Client: The target is 5-carboxymethyl-2-hydroxymuconate Delta-isomerase from Acinetobacter, and the binder is a nanobody.

Target sequence: MPHIIVEQSANLKNIDAIDLLTELNHALFASGSVAHIDEIKSRLRIDDDFVIGSGNHHQAYIHVKIHLLSGRTFEQKQKISECVMQRLKQYKFFNADQLELQLCVELIEMDREFYIKTKLNLN

Starting nanobody: QVQLQESGGGLVEAGGSLRLSCLGSGLISSLSVMGWFRQAPGKEREFVASIPKSSGRTNYADSVKGRFTISRDNAKNTVYLQMSSLKPEDTAVYYCAGKRGFDDPVWGQGTQVTVSS

Folding the sequences together gives this model.
């Protein structure tokens, strides 16, 4: 049950969160390690208070955390991280001030024994 | 596929106002960001303003902040640029553009704005 958490520095402007998150979900699905795209849940957070190093305001970040159930091989996990990174690198900013952007992708395993998911029909 | 057409350009005196319109031939709601750019004779095309479809903020070039306002009306399939307090240096061809985040932009044909002193 994959979860994608995107955290970005607030000095990145004009990111359409839905567009970015939709494409990252597709990249994760295309890696071949997820049975259904509808199992992927993603969200974006904007960090209004952030510092990179000594506070140089000409730098920015996008940090993607991918939470997956345990049980995949090293090669499967590496491919997931690489597919997501490759798609993220292709995002085209409509107007980016002269920023040095750090793109970060991190994969985090969730223990299968401590993850519970169910579906409810509301109505 | 979206095609964009600008209108509303013309000649205006310094200090005056104009409203530019950008009409889509397909749903502009399919584009994640819409924007306006301009190009003066002999200069490179420069960013003016942008408006994202969903979460996010409008953004403006420093040279137009407080004077220009971008808006969109999805029911009319149109993006607007309201220009106020116009200056001769605002003279340019104004282009509407839109994109999905990972695609190249779609551009309109442009509309001339001329600000006389």
């Amino acid at each position: 049950m994959p979860h994608i958490i995107v955290e970005q520095s607030a000095n990145l402007k004009n990111i359409d969160a839905i567009d970015l998150l939709t494409e990252l979900n597709h990249a994760l699905f295309a890696s071949g390690s997820v049975a259904h795209i509808d199992e992927i849940k993603s969200r974006l957070r904007i960090d209004d208070d952030f510092v990179i190093g000594s506070g140089n305001h000409h730098q920015a970040y996008i940090h993607v955390k991918i939470h997956l159930l345990s049980g995949r091989t090293f090669e499967q996990k590496q491919k997931i991280s690489e597919c997501v990174m490759q798609r993220l690198k292709q995002y085209k900013f409509f107007n980016a001030d002269q920023l040095e952007l750090q793109l970060c992708v991190e994969l985090i395993e969730m223990d299968r024994e401590f993850y519970i998911k169910t579906k409810l029909n509301l109505n | 596929q979206v095609q964009l057409q600008e209108s509303g350009g013309g000649l205006v005196e310094a200090g005056g106002s104009l409203r530019l319109s950008c009409l889509g031939s397909g749903l502009i709601s399919s584009l994640s960001v819409m924007g306006w750019f301009r190009q003066a004779p002999g200069k490179e095309r420069e960013f003016v303003a942008s408006i994202p479809k969903s979460s996010g903020r409008t953004n403006y070039a420093d040279s137009v902040k407080g004077r220009f306002t971008i808006s969109r009306d999805n029911a009319k399939n149109t993006v607007y640029l309201q220009m106020s307090s116009l200056k001769p240096e605002d003279t340019a061809v104004y282009y509407c553009a839109g994109k999905r985040g990972f695609d190249d932009p779609v551009w309109g044909q442009g509309t001339q704005v001329t600000v006389s002193s």

Where do they meet?

Consultant: The site joins a loop and helix spanning target N14 to E23 with a helix and loop spanning target R87 to N95. All structures and binding outcomes here are computed predictions, not laboratory measurements. Numbering runs sequentially along each chain, without an antibody scheme. Each round makes swaps in the nanobody's parent sequence, the best design so far.

Client: How does the P52I and K53R variant compare with the parent sequence in affinity?

Consultant: It is predicted to outperform it by far, and becomes the parent sequence. In CDR2, P52 has no steady contact, whereas isoleucine rests against target N14 and D16. R53 only grazes target D16, losing the backbone hydrogen bond of K53. Binder V33 also reaches target N14. The added packing may explain the gain, though this round cannot separate the swaps.

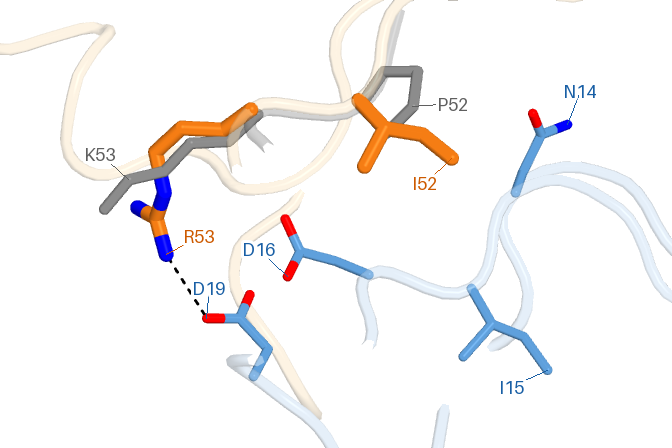
P52I and K53R near target N14, I15, D16 and D19, with old side chains gray, new ones orange and target residues blue. These views use one predicted model apiece and draw its polar contacts as dashes; some don't hold up in repeat predictions, and the text doesn't count them.

Client: Tell me plainly whether S32H, S50T and S54F help or harm binding.

Consultant: They harm it badly in the prediction, leaving no reliable binding arrangement. Serines 32 in CDR1 and 50 and 54 in CDR2 hydrogen bond to target D19, N14 and D16, respectively. Larger residues may not fit these close polar contacts.

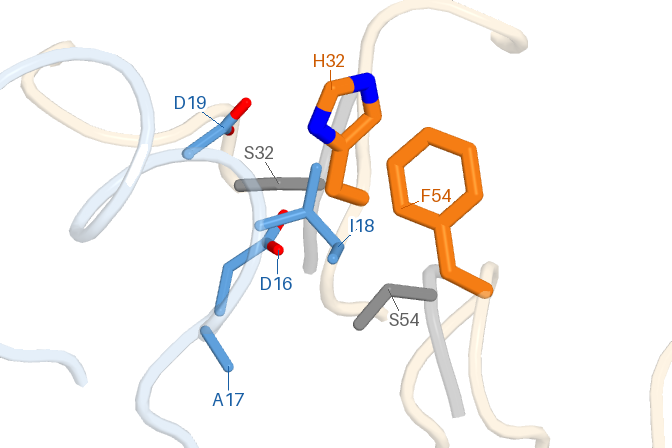
S32H and S54F beside target D16, I18 and D19.

Client: Would you expect S50N, S54G and D103I to destabilise the complex?

Consultant: Yes, it is likely much less stable, with no dependable placement. Glycine removes the hydroxyl facing target D16, and asparagine needs more room between target N14 and F94. D103 in CDR3 only brushes target K92, so I suspect the serine swaps more.

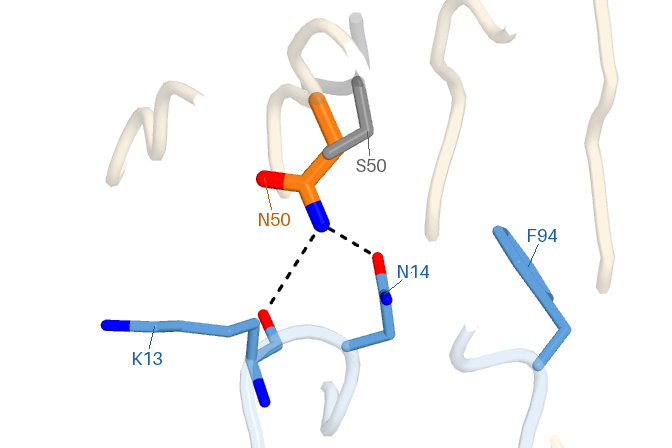
S50N near target K13, N14 and F94.

Client: Does K99L make this a better binder?

Consultant: No, a far worse one by prediction, with no trustworthy pose. K99 in CDR3 lies against target K92 and F94 and hydrogen bonds to the K92 backbone. Leucine offers hydrocarbon but no side-chain donor, suggesting that the polar tip matters.

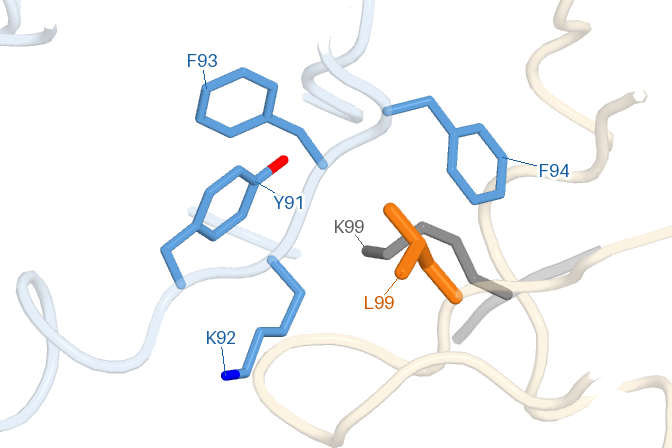
K99L beside target Y91, K92, F93 and F94.

Client: Should S54T with K99A be considered a gain-of-binding variant?

Consultant: No, it is predicted to lose much of its binding. T54 keeps one kind of hydrogen bond to target D16 and still touches I18, but loses the backbone bond. A99 retains target F94 while letting go of K92, and binder S50 leaves F94. A missing donor at 99 again fits, although threonine may contribute.

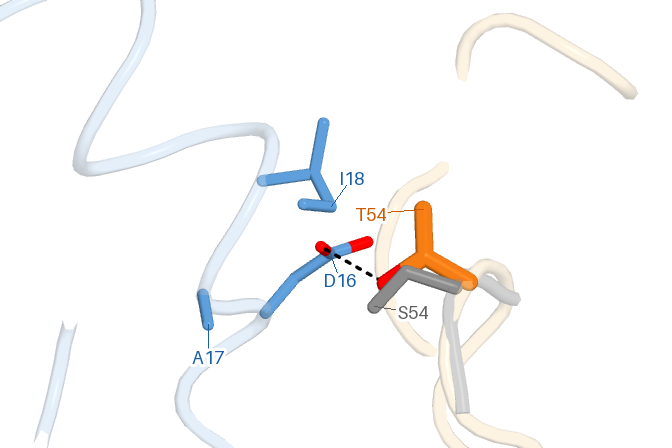
S54T beside target D16, A17 and I18.

Client: Estimate whether V33H with S54E improves, impairs or maintains binding.

Consultant: It likely impairs it. H33 in CDR1 keeps valine's contacts with target N14 and F94 and adds a hydrogen bond to the N14 backbone. E54, however, loses target D16 and I18, plausibly because aspartate repels glutamate. A new salt bridge from binder R100 to target D19 is not enough to compensate.

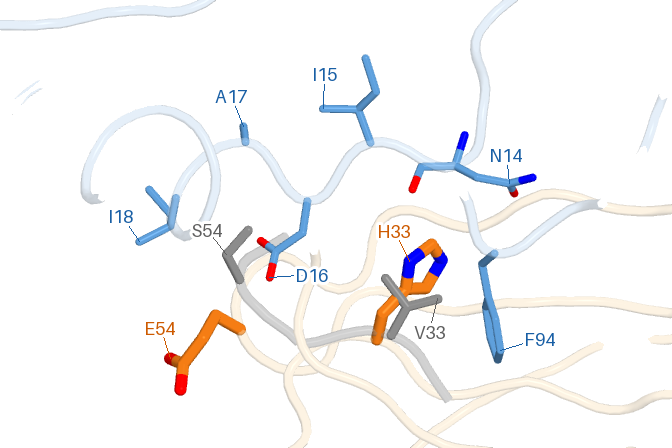
V33H and S54E near target N14, D16, I18 and F94.

Client: How does K99D with G101K compare in affinity?

Consultant: It is predicted to fall far short, and its placement is uncertain. Aspartate cannot replace lysine as a donor to the target K92 backbone. G101 in CDR3 uses its own backbone to bond to target D19, and a long charged side chain might disturb that approach.

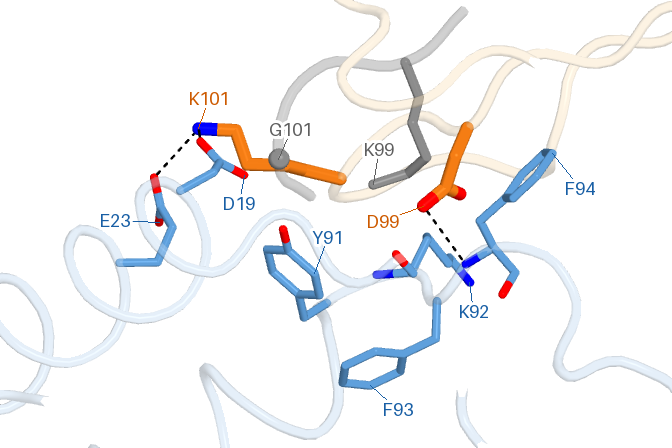
G101K and K99D near target D19, E23, K92 and F94.

Client: Does R53K help or harm?

Consultant: It helps predicted binding and is carried forward. Both residues merely skim target D16, so contacts do not explain the gain. The parent sequence now differs from the start only by P52I, which credits the earlier improvement to isoleucine.

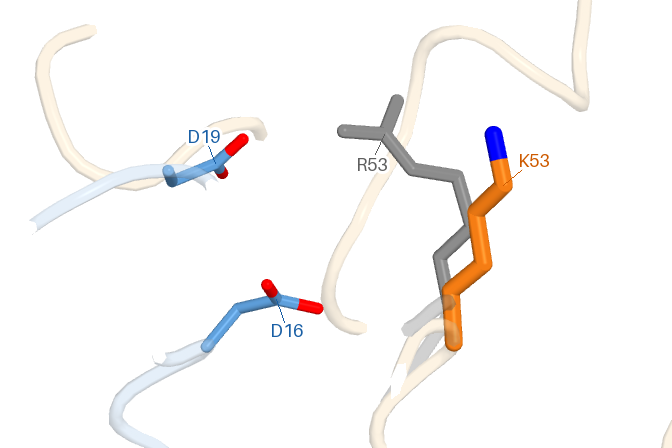
R53K near target D16 and D19.

Client: Would you expect K99F to destabilise the complex?

Consultant: Yes, likely by a wide margin. Phenylalanine touches target F94 but gives up K92 and its backbone hydrogen bond. Binder S32 and G101 also lose their bonds to target D19, and binder A97 loses F94. An aromatic neighbour for F94 seems a poor substitute for a polar anchor.

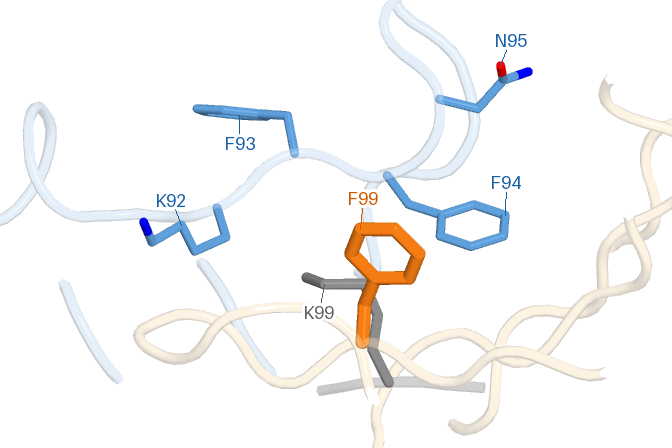
F99, from K99F, beside target K92, F93, F94 and N95.

Client: Do M34W, G101L and F102L make a better binder?

Consultant: No, a worse one, as modelled. Position 34 in CDR1 hardly reaches target F94 with either residue. L101 lies against target D19 and E23, keeping the backbone bond to K92 but losing that to D19. In CDR3, F102 covers target L20, E23, R87, Q90 and Y91, while L102 keeps only R87 and Q90. That smaller footprint could hurt, as could tryptophan's bulk within the nanobody.

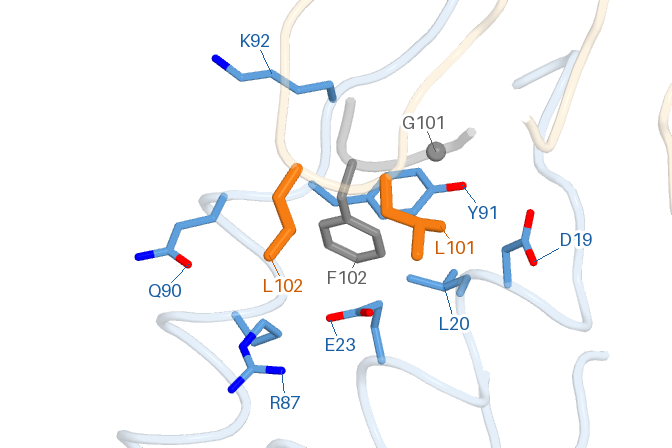
F102L and G101L near target D19, E23, R87, Q90 and Y91.

Client: Is V33W a gain-of-binding variant?

Consultant: No, it is predicted to lose binding heavily. Tryptophan keeps target N14 and F94 and adds a hydrogen bond to N14. But binder S50 and A97 lose target F94, and binder K99 stops packing against target K92. The large ring probably crowds its neighbours out of position.

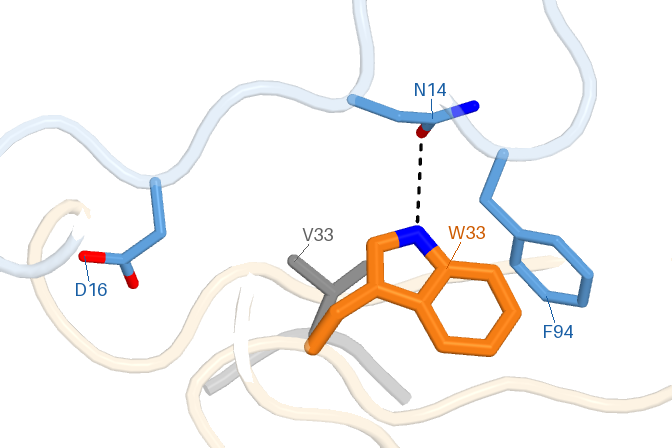
V33W beside target N14, D16 and F94.

Client: What is your estimate for S32Q with F102K?

Consultant: They likely impair binding severely, and no convincing complex emerges. Glutamine may be too long for serine's bond to target D19. Lysine replaces a ring with a charge beside target L20, Y91 and the positive R87. Either could be responsible.

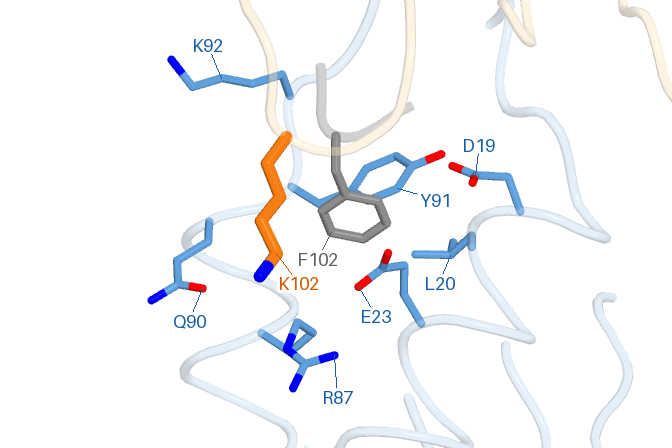
F102K near target L20, E23, R87, Q90 and Y91.

Client: How does S32G with I52L compare with the parent sequence?

Consultant: It matches closely in predicted affinity, so the parent sequence stays. G32 loses the hydrogen bond to target D19 and scarcely touches D16 or D19. L52 keeps target N14 and trades D16 for I15, while binder K53 regains its backbone bond to D16. Gains and losses may cancel, but serine 32 appears dispensable here.

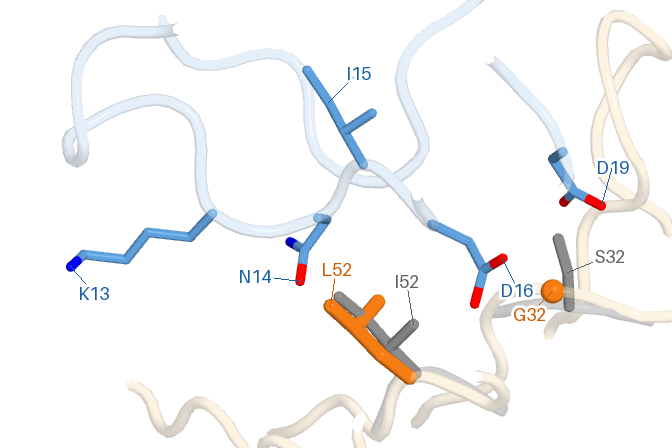
I52L and S32G near target N14, I15, D16 and D19.

Client: Do G101D and F102E help or harm?

Consultant: They harm predicted binding greatly, with no credible pose. G101 makes backbone bonds to target D19 and K92, and F102 covers L20 and Y91. The swaps remove that ring and bring acids near target D19 and E23, so repulsion and lost packing are both plausible.

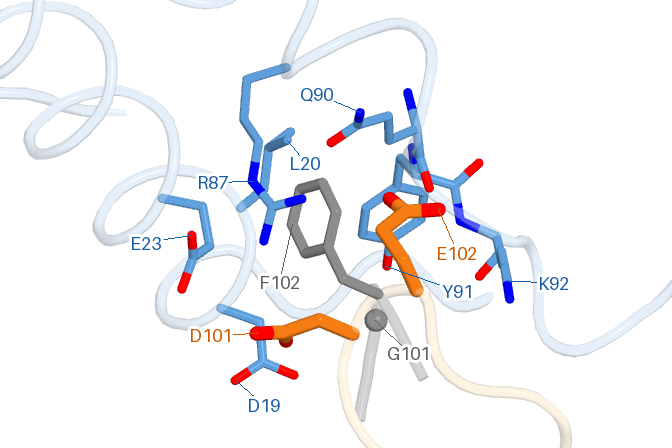
F102E and G101D, overlaid on the earlier design's pose, near target D19, L20, E23 and Y91.

Client: Would you expect S32T with G101Q to destabilise the complex?

Consultant: Yes, it is likely destabilised a great deal. T32 preserves serine's contacts with target D16 and D19, hydrogen bond included. Q101 touches target D19 but loses the backbone bonds to both D19 and K92, making it the likelier cause.

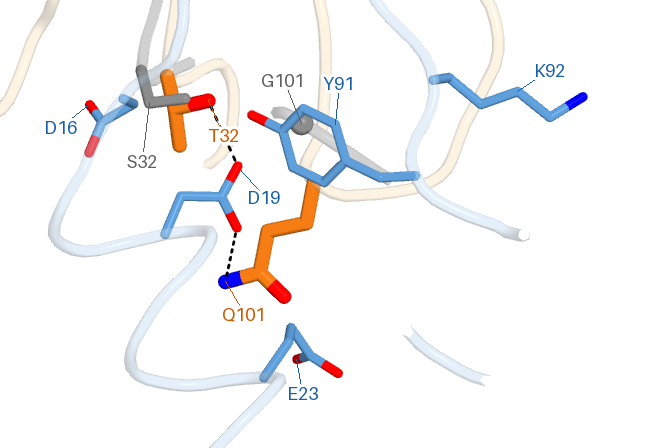
G101Q and S32T near target D16, D19, E23 and K92.

Client: Do L31F, K99N and F102L make a better binder?

Consultant: Yes, the prediction says they do, and all three join the parent sequence. Position 31 in CDR1 has no lasting target contact before or after. N99 keeps target F94 and the hydrogen bond to the K92 backbone, so a neutral donor appears sufficient. L102 retains the ring's contacts except target L20. Binder N59 gains a bond to the target K13 backbone, while binder S32 loses its bond to D19. No swap can take sole credit.

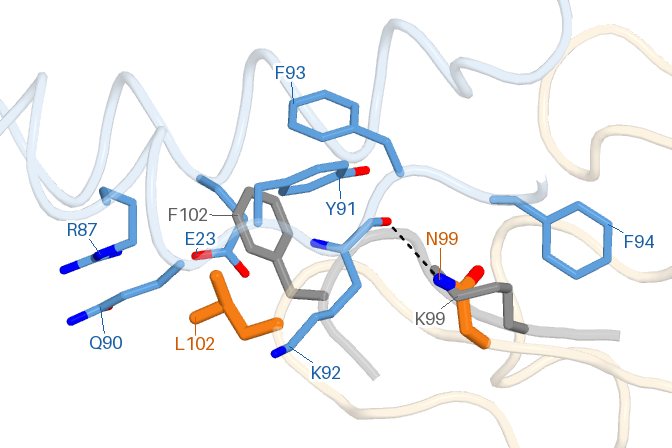
F102L and K99N near target E23, R87, Q90, Y91, K92 and F94.

Client: Should N99Q with G101L be considered a gain-of-binding variant?

Consultant: Yes, it gains predicted binding, and both swaps are kept. The longer Q99 lies against target K92 and F94, moving its hydrogen bond from the K92 backbone to that of F94. L101 gives up the bond to target D19, keeps the backbone bond to K92, and nestles against L20, E23 and Y91, while binder L102 withdraws from E23 and R87. Target D19 gains a hydrogen bond from binder S32 and a salt bridge from K53. Both leucines also appear in the losing M34W variant, so their value may depend on their neighbours.

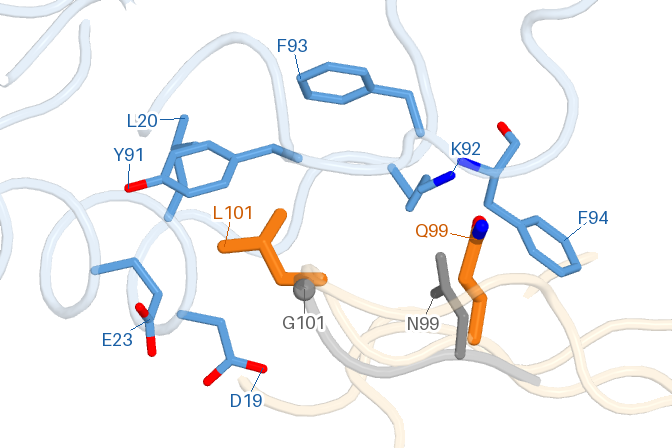
G101L and N99Q near target L20, E23, Y91, K92 and F94.

Client: Estimate the effect of A97E, L101E and D104E.

Consultant: They likely impair binding sharply, leaving the pose unresolved. In CDR3, A97 touches target F94, L101 covers L20, E23 and Y91, and D104 forms a salt bridge with K92. E104 keeps the charge, so I suspect the other glutamates, which put acids against hydrophobic surfaces and near target E23.

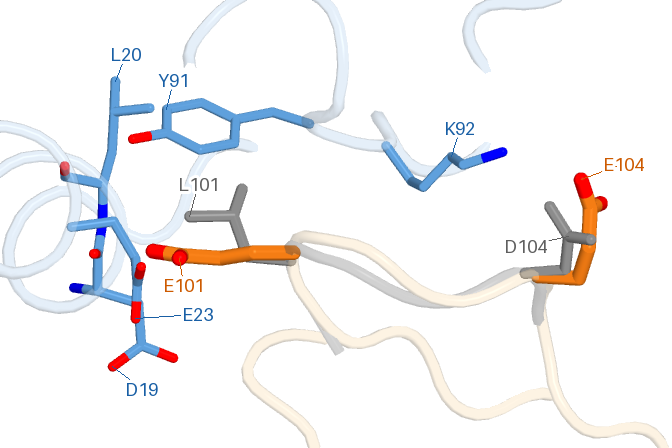
L101E and D104E, overlaid on the earlier design's pose, near target D19, L20, E23, Y91 and K92.

Client: Which design is best overall?

Consultant: The one carrying L31F, P52I, K99Q, G101L and F102L. It is predicted to bind far better than the start, with a confidently modelled interface.

Final sequence: QVQLQESGGGLVEAGGSLRLSCLGSGLISSFSVMGWFRQAPGKEREFVASIIKSSGRTNYADSVKGRFTISRDNAKNTVYLQMSSLKPEDTAVYYCAGQRLLDDPVWGQGTQVTVSS

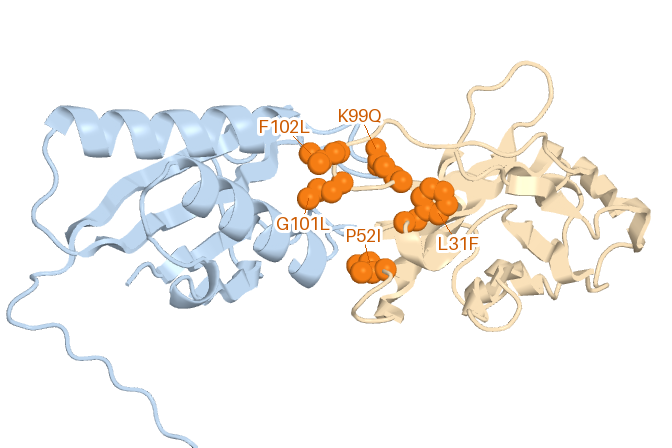
The final complex, with the target pale blue, the binder pale orange and side chains that differ from the start as orange spheres.

Client: What does this target want from a binder?

Consultant: The predictions favor hydrophobic cover with well-placed hydrogen bonds. At binder position 52, they favor an aliphatic residue against target N14 to D16. At 99, they favor a donor that reaches the target backbone at K92 or F94, such as glutamine, asparagine or lysine. Leucines at 101 and 102 cover target L20, Y91 and Q90 in the best design, with the 101 backbone bonded to K92.

Target F94 is enclosed by binder V33, A97 and framework F37. Binder S50 and S54 supply hydrogen bonds to target N14 and D16, while binder K53 and D104 pair with target D19 and K92.

The predictions argue against bulky rings at 33 and hydrophobic residues at 99. Replacing S50 or S54, or putting charges at 97, 101 or 102, also looks unfavorable, though those swaps appear only in combinations.